# Designing a minibinder against an SRPBCC family protein

The starting design is a helical minibinder of 73 residues, modelled against an SRPBCC family protein from a Gammaproteobacteria bacterium.

Target sequence: MAKASVVNEFEVDPNLLWGKVKQFNNMHEHLPSMITSCELQGTGQGAKRICGTENGPILETLQLLDDANMTLEYSIDNEDAPMPVSNYLGTVSVKKLADQQAEFTWSAVFEPKGMPEAEVVAMLEGAFNALQASLVESV

Starting binder sequence: MLSLLERILKFASNSEEVDSIVDKIRERGGPYGDMFAKIFRYALEAAKKNKRRRIIKNFLRFIERIKELLEER

Backbone model:
């Protein structure tokens, strides 16, 4: 079981950042290099997110939404997802450090597929850094 | 002693080095190589446009990690 994790601090209102993160949508706006469309079915825990890519869809489920701890967990549900991972569980959290200071964590556990583990971790770290930057800019 | 912003801009302006890394990523990633290469370029563009020093620092660490991975093979 492999792990990728990106932790950054940003000068941003933690509650506003969490408000964007927990929407669980608009991935095509935040990672357009990979994601061409994003459809959200439902809201809150149990919602499903369909992310289109050039190589097929990534079907995701919001497995846990914990507002009190500003944390969510999500899974990739389709085995044929165009990602070098299987058994993927992602975790995204925001921690209030001050009124305008947030710690933003994006991590995942997974089994590597079709690519060496270290390279999958690097790819995910690149994506997580870019996603964090985009979400912070949207606040 | 270059500032973090100067370091990322210097790296990004070296198109020969950037293209070389992208080509190696594409080659080593097999069926996922194009995806990885696109993520790398997008993250580099995000770091160039973003003036927040923490994002630039994290991208510089990401570049170092990529270079290390490419040199191991």

The binder's third and fourth helices lie along the target helix that runs from Ala118 to Glu137. Binder Tyr32, Met35, Phe36 and Ile39 cover a greasy patch formed by that helix and nearby loops, while the start of the fourth helix meets a target strand at Asn8 to Phe10. Around the rim, positively charged binder residues pair with target glutamates.

Every structure and every change in binding described here is computed, not measured. Each variant is compared with the parent sequence, meaning the best design up to that point.

## Arg28→Asp

Arg28, in the binder's second helix, forms a salt bridge with target Glu119. What happens when its charge is reversed?

Predicted affinity stays about the same, and the parent sequence is kept. Asp28 now puts a negative charge near Glu119, so the original salt bridge probably contributes little, as is common for ion pairs exposed to water.

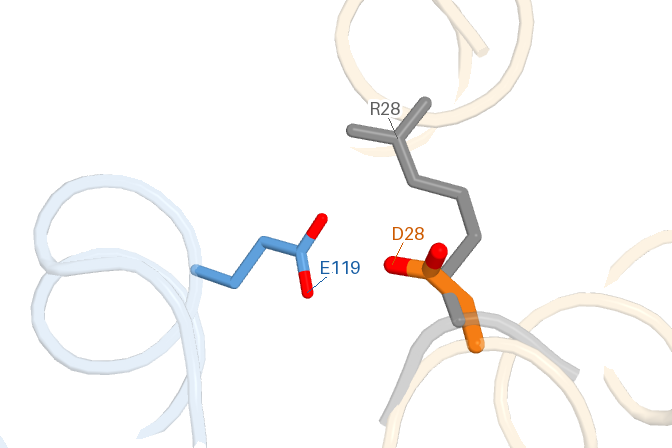
Arg28→Asp beside target Glu119, with the old side chain in gray, the new one in orange and the target's residues in blue. Only one of the repeated predictions is pictured each time, with dashes for its possible hydrogen bonds; the text goes by what most predictions agree on, which may be fewer bonds.

## Arg28→Asn, Pro31→Glu and Phe36→Leu

Binder Arg28 pairs with target Glu119, loop residue Pro31 has no lasting contact, and Phe36 in the third helix rests against target Met115, Glu119, Ala122 and Met123. How does the binder fare with all three replaced?

It is predicted to bind more weakly, and the edits are dropped. The variant cannot be placed reliably on the target, so there are no new contacts to read. Losing proline might loosen the binder's loop, but no single edit can be blamed.

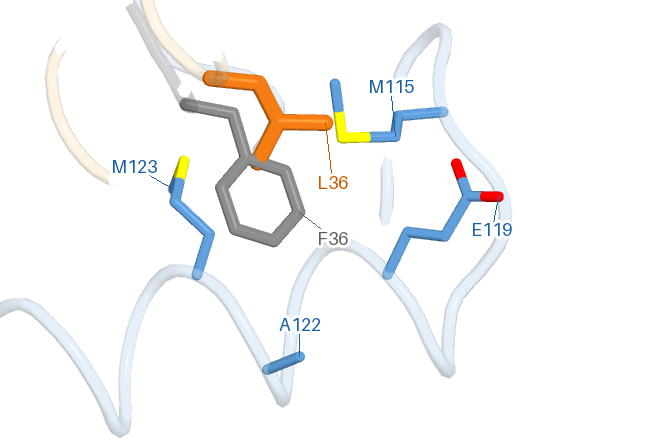
Phe36→Leu with target Met115, Glu119, Ala122 and Met123.

## Met35→Val and Ile66→Ser

Met35, in the binder's third helix, reaches target Met34, Pro82, Met83 and Met123, while Ile66 in the fourth only grazes Ala122. What do smaller side chains do here?

Predicted binding is essentially unchanged, so the parent sequence stays. Val35 keeps only Met34, and Ser66 still grazes Ala122. Neighbours may compensate: binder Tyr32 gains target Lys113, Lys38 makes a backbone hydrogen bond with Ser33, and Ile39 reaches Met34.

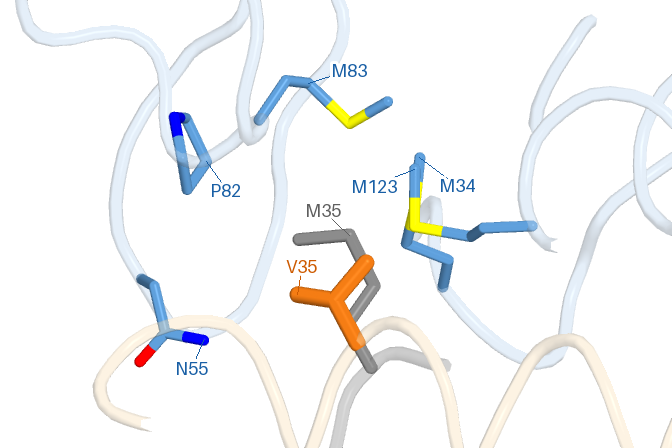
Met35→Val with target Met34, Pro82, Met83 and Met123.

## Tyr32→Asn and Arg65→Lys

From a binder loop, Tyr32 nestles among target Pro82, Met83, Pro84, Gly114 and Met115. Arg65, in the fourth helix, forms a salt bridge with target Glu125. What follows when the ring becomes an amide and the arginine a lysine?

This variant is a poorer predicted binder and is set aside. Its position on the target is uncertain. Since lysine keeps the charge, the lost ring is the likelier cause, though the edits are not separated here.

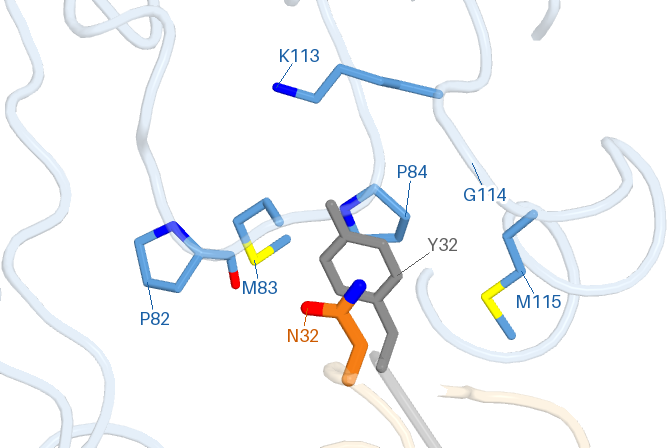
Tyr32→Asn with target Pro82, Met83, Pro84 and Met115.

## Tyr32→Thr

Binder Tyr32 spans the target loops carrying Pro82 to Pro84 and Gly114 to Met115. How does threonine, which also has a hydroxyl, serve in its place?

Predicted affinity falls, and tyrosine stays. Again no dependable bound arrangement emerges, this time from a lone edit. The broad ring probably matters because it covers proline and methionine surfaces that a short side chain cannot span.

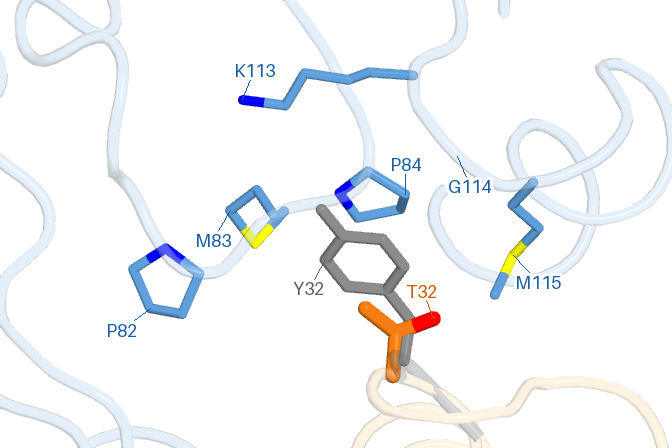
Tyr32→Thr with target Pro82, Met83, Pro84, Gly114 and Met115.

## Tyr32→Thr, Phe36→Met and Leu69→Met

Binder Tyr32 and Phe36 both touch target Met115, and Leu69 in the fourth helix lies against Ala118 and Glu119. What if threonine at 32 comes with flexible methionines at the other two sites?

The combination is predicted to bind more weakly and is discarded. The binder finds no clear seat on the target. Thr32 alone already has that effect, so little can be learned about the methionines except that they do not rescue it.

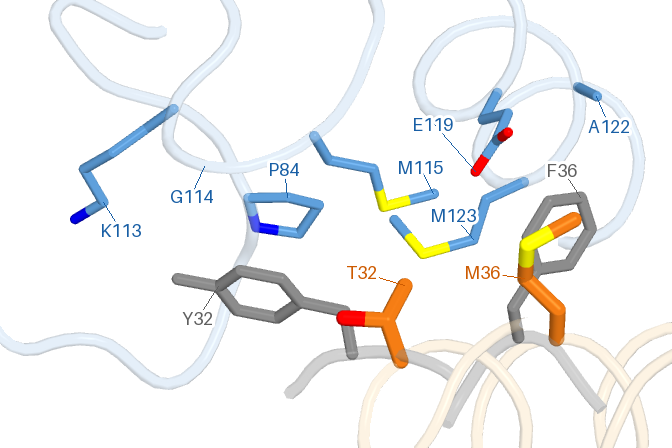
Tyr32→Thr and Phe36→Met with target Pro84, Met115, Ala122 and Met123.

## Arg52→Ser

Arg52, in the loop between the binder's third and fourth helices, forms a salt bridge with target Glu137. What does a small neutral residue do there?

Predicted affinity rises, and this variant becomes the parent sequence. Ser52 only brushes target Glu9, but binder Ala43 now meets Gly126 and Arg54 meets Asn8. The shorter side chain may let this end of the binder settle closer to the target, outweighing the lost ion pair.

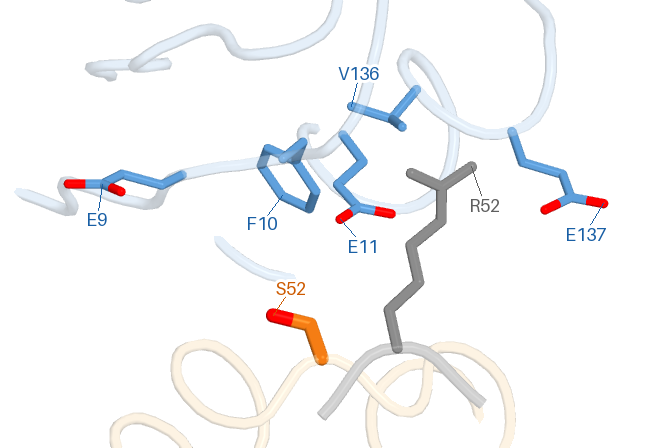
Arg52→Ser with target Glu9, Phe10 and Glu137.

## Gly29→Phe, Tyr42→Glu and Ile55→Val

Gly29, in the binder's second helix, scarcely reaches target Met115. Tyr42, in the third, lies along target His30 to Ser33 and Ala130, hydrogen bonding to the His30 backbone. Ile55, in the fourth, touches Asn8 and Phe10. How does adding one ring, removing another and trimming the isoleucine turn out?

The result is a better predicted binder, and all three edits are carried forward. Phe29 covers target Met115 and Glu119. Glu42 stays against Leu31 to Ser33 and hydrogen bonds to both the backbone and side chain of Ser33, while Val55 keeps isoleucine's partners.

Nearby, binder Lys38 gains Ser33 and Ile39 gains Met34, though Tyr32 loses Pro82 and Gly114, and Phe36 loses Glu119. Both the added nonpolar cover and the new hydrogen bonds could help, but their shares are unknown.

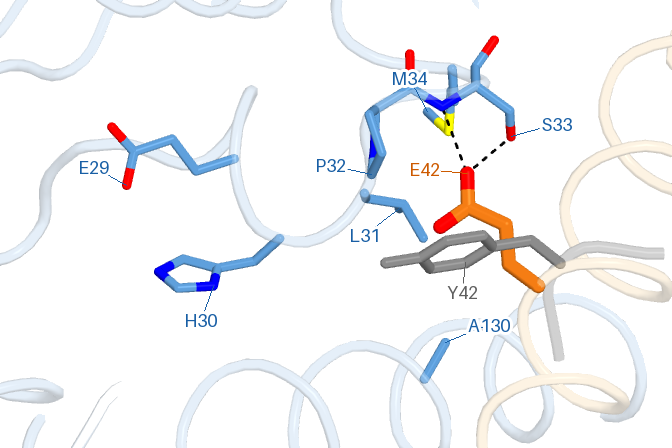
Tyr42→Glu with target His30, Leu31, Pro32, Ser33 and Ala130.

## Leu69→Met

Binder Leu69 sits against Ala118 and Glu119 at the start of the target helix. How does a longer, unbranched side chain compare?

The variant is predicted to bind more weakly, so leucine remains. Met69 keeps Glu119 but trades Ala118 for Ala122. Compact leucine may fit this shallow surface better, and it has less flexibility to lose on binding.

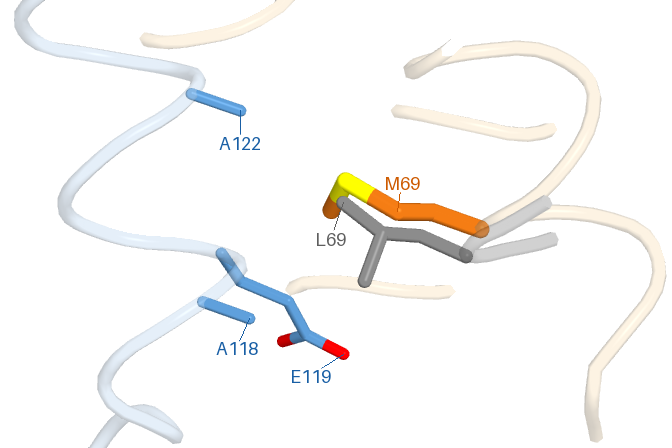
Leu69→Met with target Ala118, Glu119 and Ala122.

## Arg54→Met

Arg54, early in the binder's fourth helix, leans against target Asn8. What happens when the side chain stays long but loses its charge?

The binder is predicted to bind more tightly, and Met54 joins the parent sequence. It lies across target Asn8 and Glu9. Binder Ala46 also gains Ala130, Ser52 gains Phe10, and Val55 forms a backbone hydrogen bond with Asn129. Arginine had no salt bridge here, so methionine probably offers similar cover without the cost of stripping water from a charge.

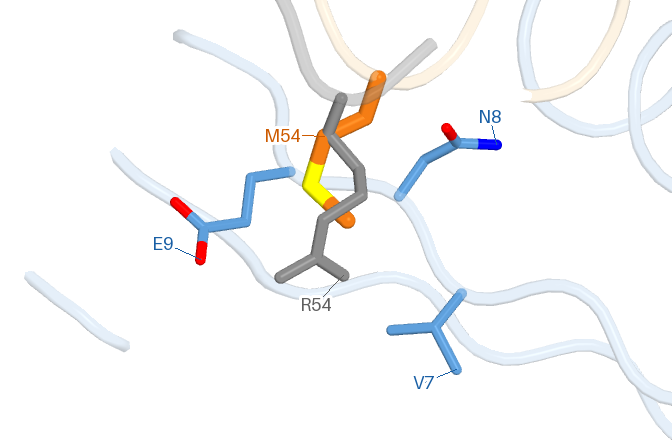
Arg54→Met with target Val7, Asn8 and Glu9.

## Leu69→Met alongside Met54

In the updated parent sequence, binder Leu69 still touches target Ala118 and Glu119. What does methionine do in this setting?

Predicted affinity falls again, and the edit is dropped. Met69 makes the same move from Ala118 to Ala122, even as a salt bridge appears between binder Arg28 and target Glu119. The repeat supports a local preference for leucine's shape.

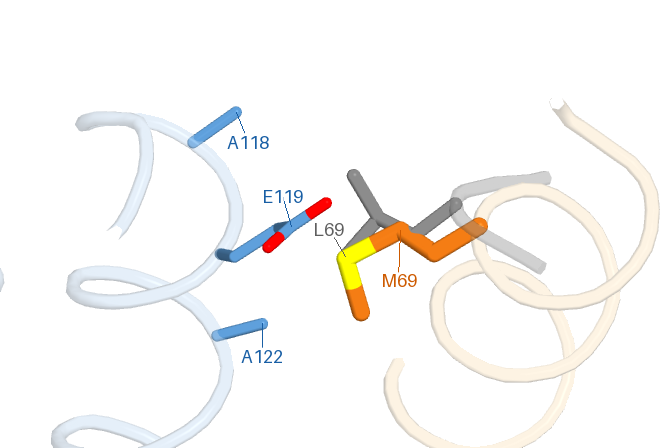
Leu69→Met with target Ala118, Glu119 and Ala122.

## Phe36→Leu, Phe59→His and Leu69→Val

Binder Phe36 now contacts target Met115, Ala122 and Met123. In the fourth helix, Phe59 just grazes Asn129, and Leu69 meets Ala118 and Glu119. What comes of making all three smaller?

This is a far poorer predicted binder, and the parent sequence stands. Leu36 keeps only Met123, and Val69 only Glu119. His59 rests against Asn129 and binder Asn58 against Asn8, but Ile39 loses Met34 and Met123, and Glu42 loses Leu31. The combined changes seem to loosen the central contact, with no one edit shown to be responsible.

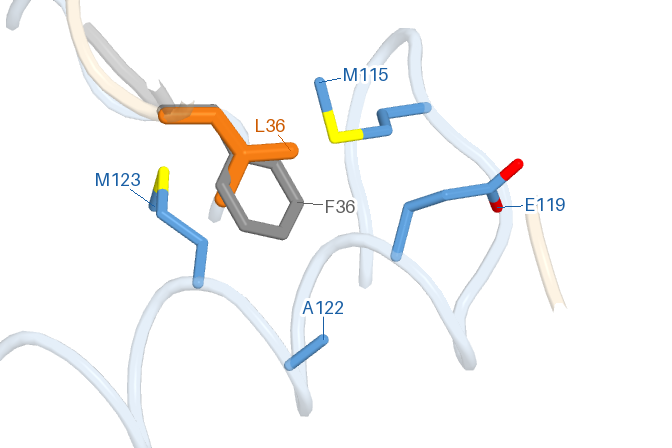
Phe36→Leu with target Met115, Glu119, Ala122 and Met123.

## Phe36→Arg

Binder Phe36 sits among target Met115, Ala122 and Met123, with acidic Glu119 close by. How does a positive charge fare there?

Predicted affinity falls sharply, and the edit is rejected. No binding geometry can be trusted for this variant. Arginine probably forces a charge into a nonpolar patch, a cost that nearby Glu119 does not repay.

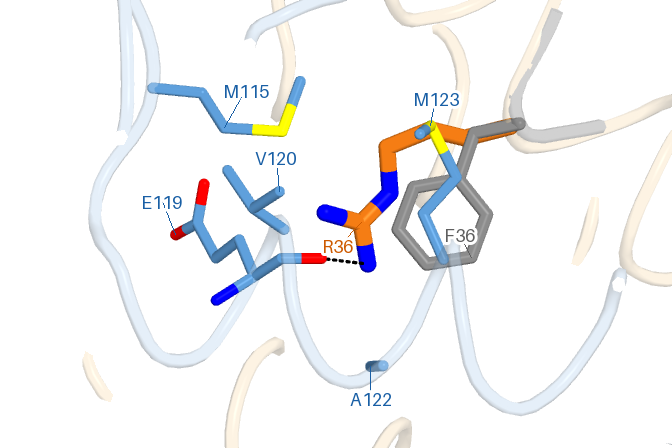
Phe36→Arg with target Met115, Glu119, Ala122 and Met123.

## Phe36→Leu and Ala46→Gly

Both sites lie in the binder's third helix, where Phe36 touches target Met115, Ala122 and Met123, and Ala46 touches Ala130. What happens when both shrink?

The variant is predicted to bind more tightly and becomes the parent sequence. Leu36 contacts only Met123 and Gly46 merely skims Ala133, but binder Asn50 now rests against Phe10 and Ala133. Removing the methyl group may let the helix approach more closely, though neither edit is tested alone. Leucine is evidently acceptable at 36 in this setting, so its earlier losses may reflect the accompanying edits.

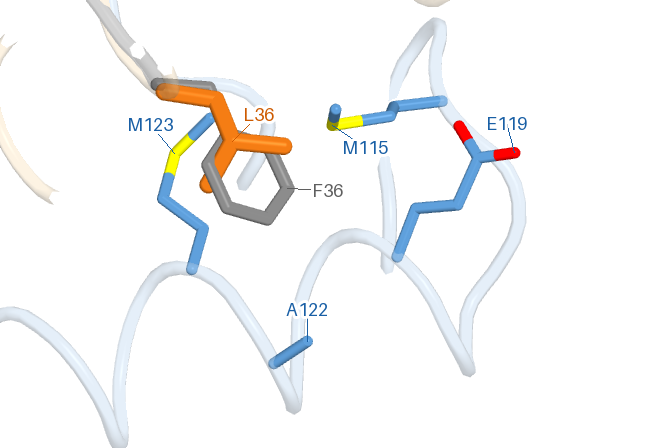
Phe36→Leu with target Met115, Glu119, Ala122 and Met123.

## Met1→Ser, Lys49→Arg and Arg73→Lys

Binder Met1 has no persistent target contact, Lys49 in the third helix hardly reaches target Glu137, and terminal Arg73 forms a salt bridge with Glu119. What do these charge-preserving edits do together?

Predicted affinity rises, and all three are kept. Ser1 remains off the interface and Lys73 preserves the salt bridge, while Arg49 lies against Glu137 and pairs with its charge. Arginine's longer reach is a plausible explanation, although that edit is not isolated.

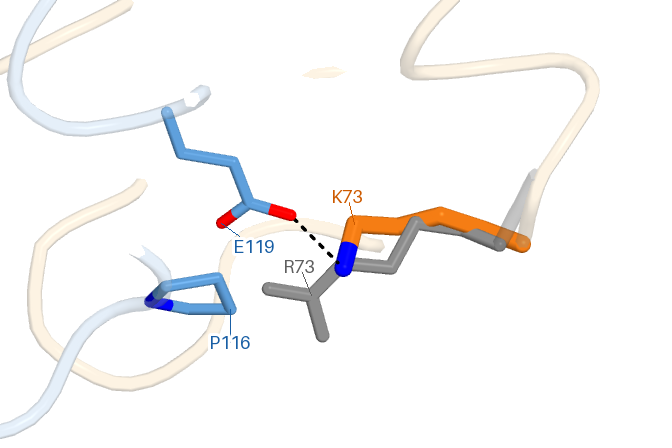
Arg73→Lys with target Pro116 and Glu119.

## Tyr32→Thr, Lys38→Leu and Glu42→Thr

Binder Tyr32 touches target Met83, Pro84 and Met115. In the third helix, Lys38 pairs with Glu54 and makes a backbone hydrogen bond with Ser33, while Glu42 lies along Leu31 to Ser33 and also hydrogen bonds to Ser33. How does the binder respond to replacing all three?

It is predicted to bind far more weakly, and the edits are dropped. Where it would sit is unclear. Thr32 is unfavorable even alone, and disturbing the polar contacts with Ser33 and Glu54 may add to the loss.

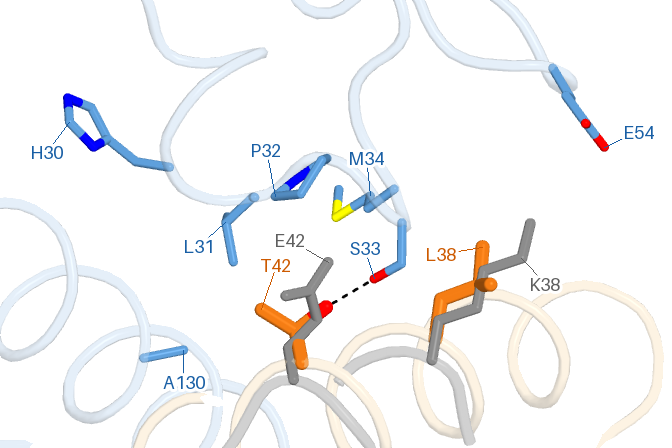
Glu42→Thr and Lys38→Leu with target Leu31, Pro32, Ser33 and Glu54.

## The resulting design

The best design overall carries Met1→Ser, Gly29→Phe, Phe36→Leu, Tyr42→Glu, Ala46→Gly, Lys49→Arg, Arg52→Ser, Arg54→Met, Ile55→Val and Arg73→Lys. It is a far better predicted binder than the starting design, and its interface is modelled with confidence.

Final binder sequence: SLSLLERILKFASNSEEVDSIVDKIRERFGPYGDMLAKIFREALEGAKRNKSRMVIKNFLRFIERIKELLEEK

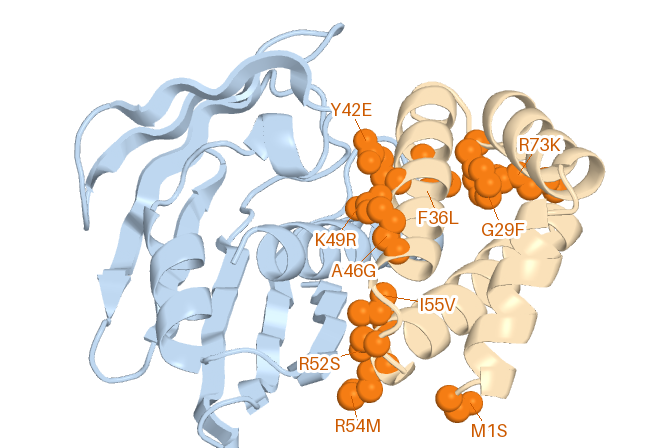
The whole final complex, with the target in pale blue, the binder in pale orange and the side chains that differ from the start as orange spheres.

## What this target wants from a binder

The predictions favor nonpolar cover over target Met34, Met83, Pro84, Met115 and Met123, supplied by binder Phe29, Tyr32, Met35, Leu36 and Ile39. Tyrosine at 32 has the strongest support, since every variant lacking it is a poorer predicted binder. Position 36 accepts phenylalanine or, in the right setting, leucine. Along the target helix, Phe62 covers Ala122 and Gly126, and leucine is preferred to methionine at 69.

Near the target strand, the predictions favor small serine at binder position 52 and uncharged methionine at 54, with Val55 and Asn58 hydrogen bonding to target Asn8. Glu42 bonding to target Ser33, and Gly46 facing the target helix, belong to favored combinations but are not tested alone.

At the rim, binder Lys38, Arg49, Arg65 and Lys73 complement target Glu54, Glu137, Glu125 and Glu119. Not every such pair matters, since those made by Arg28 and Arg52 are dispensable in the models. The predictions argue most clearly against a small polar residue at 32 and arginine at 36, and they suggest caution in shrinking positions 36, 59 and 69 together.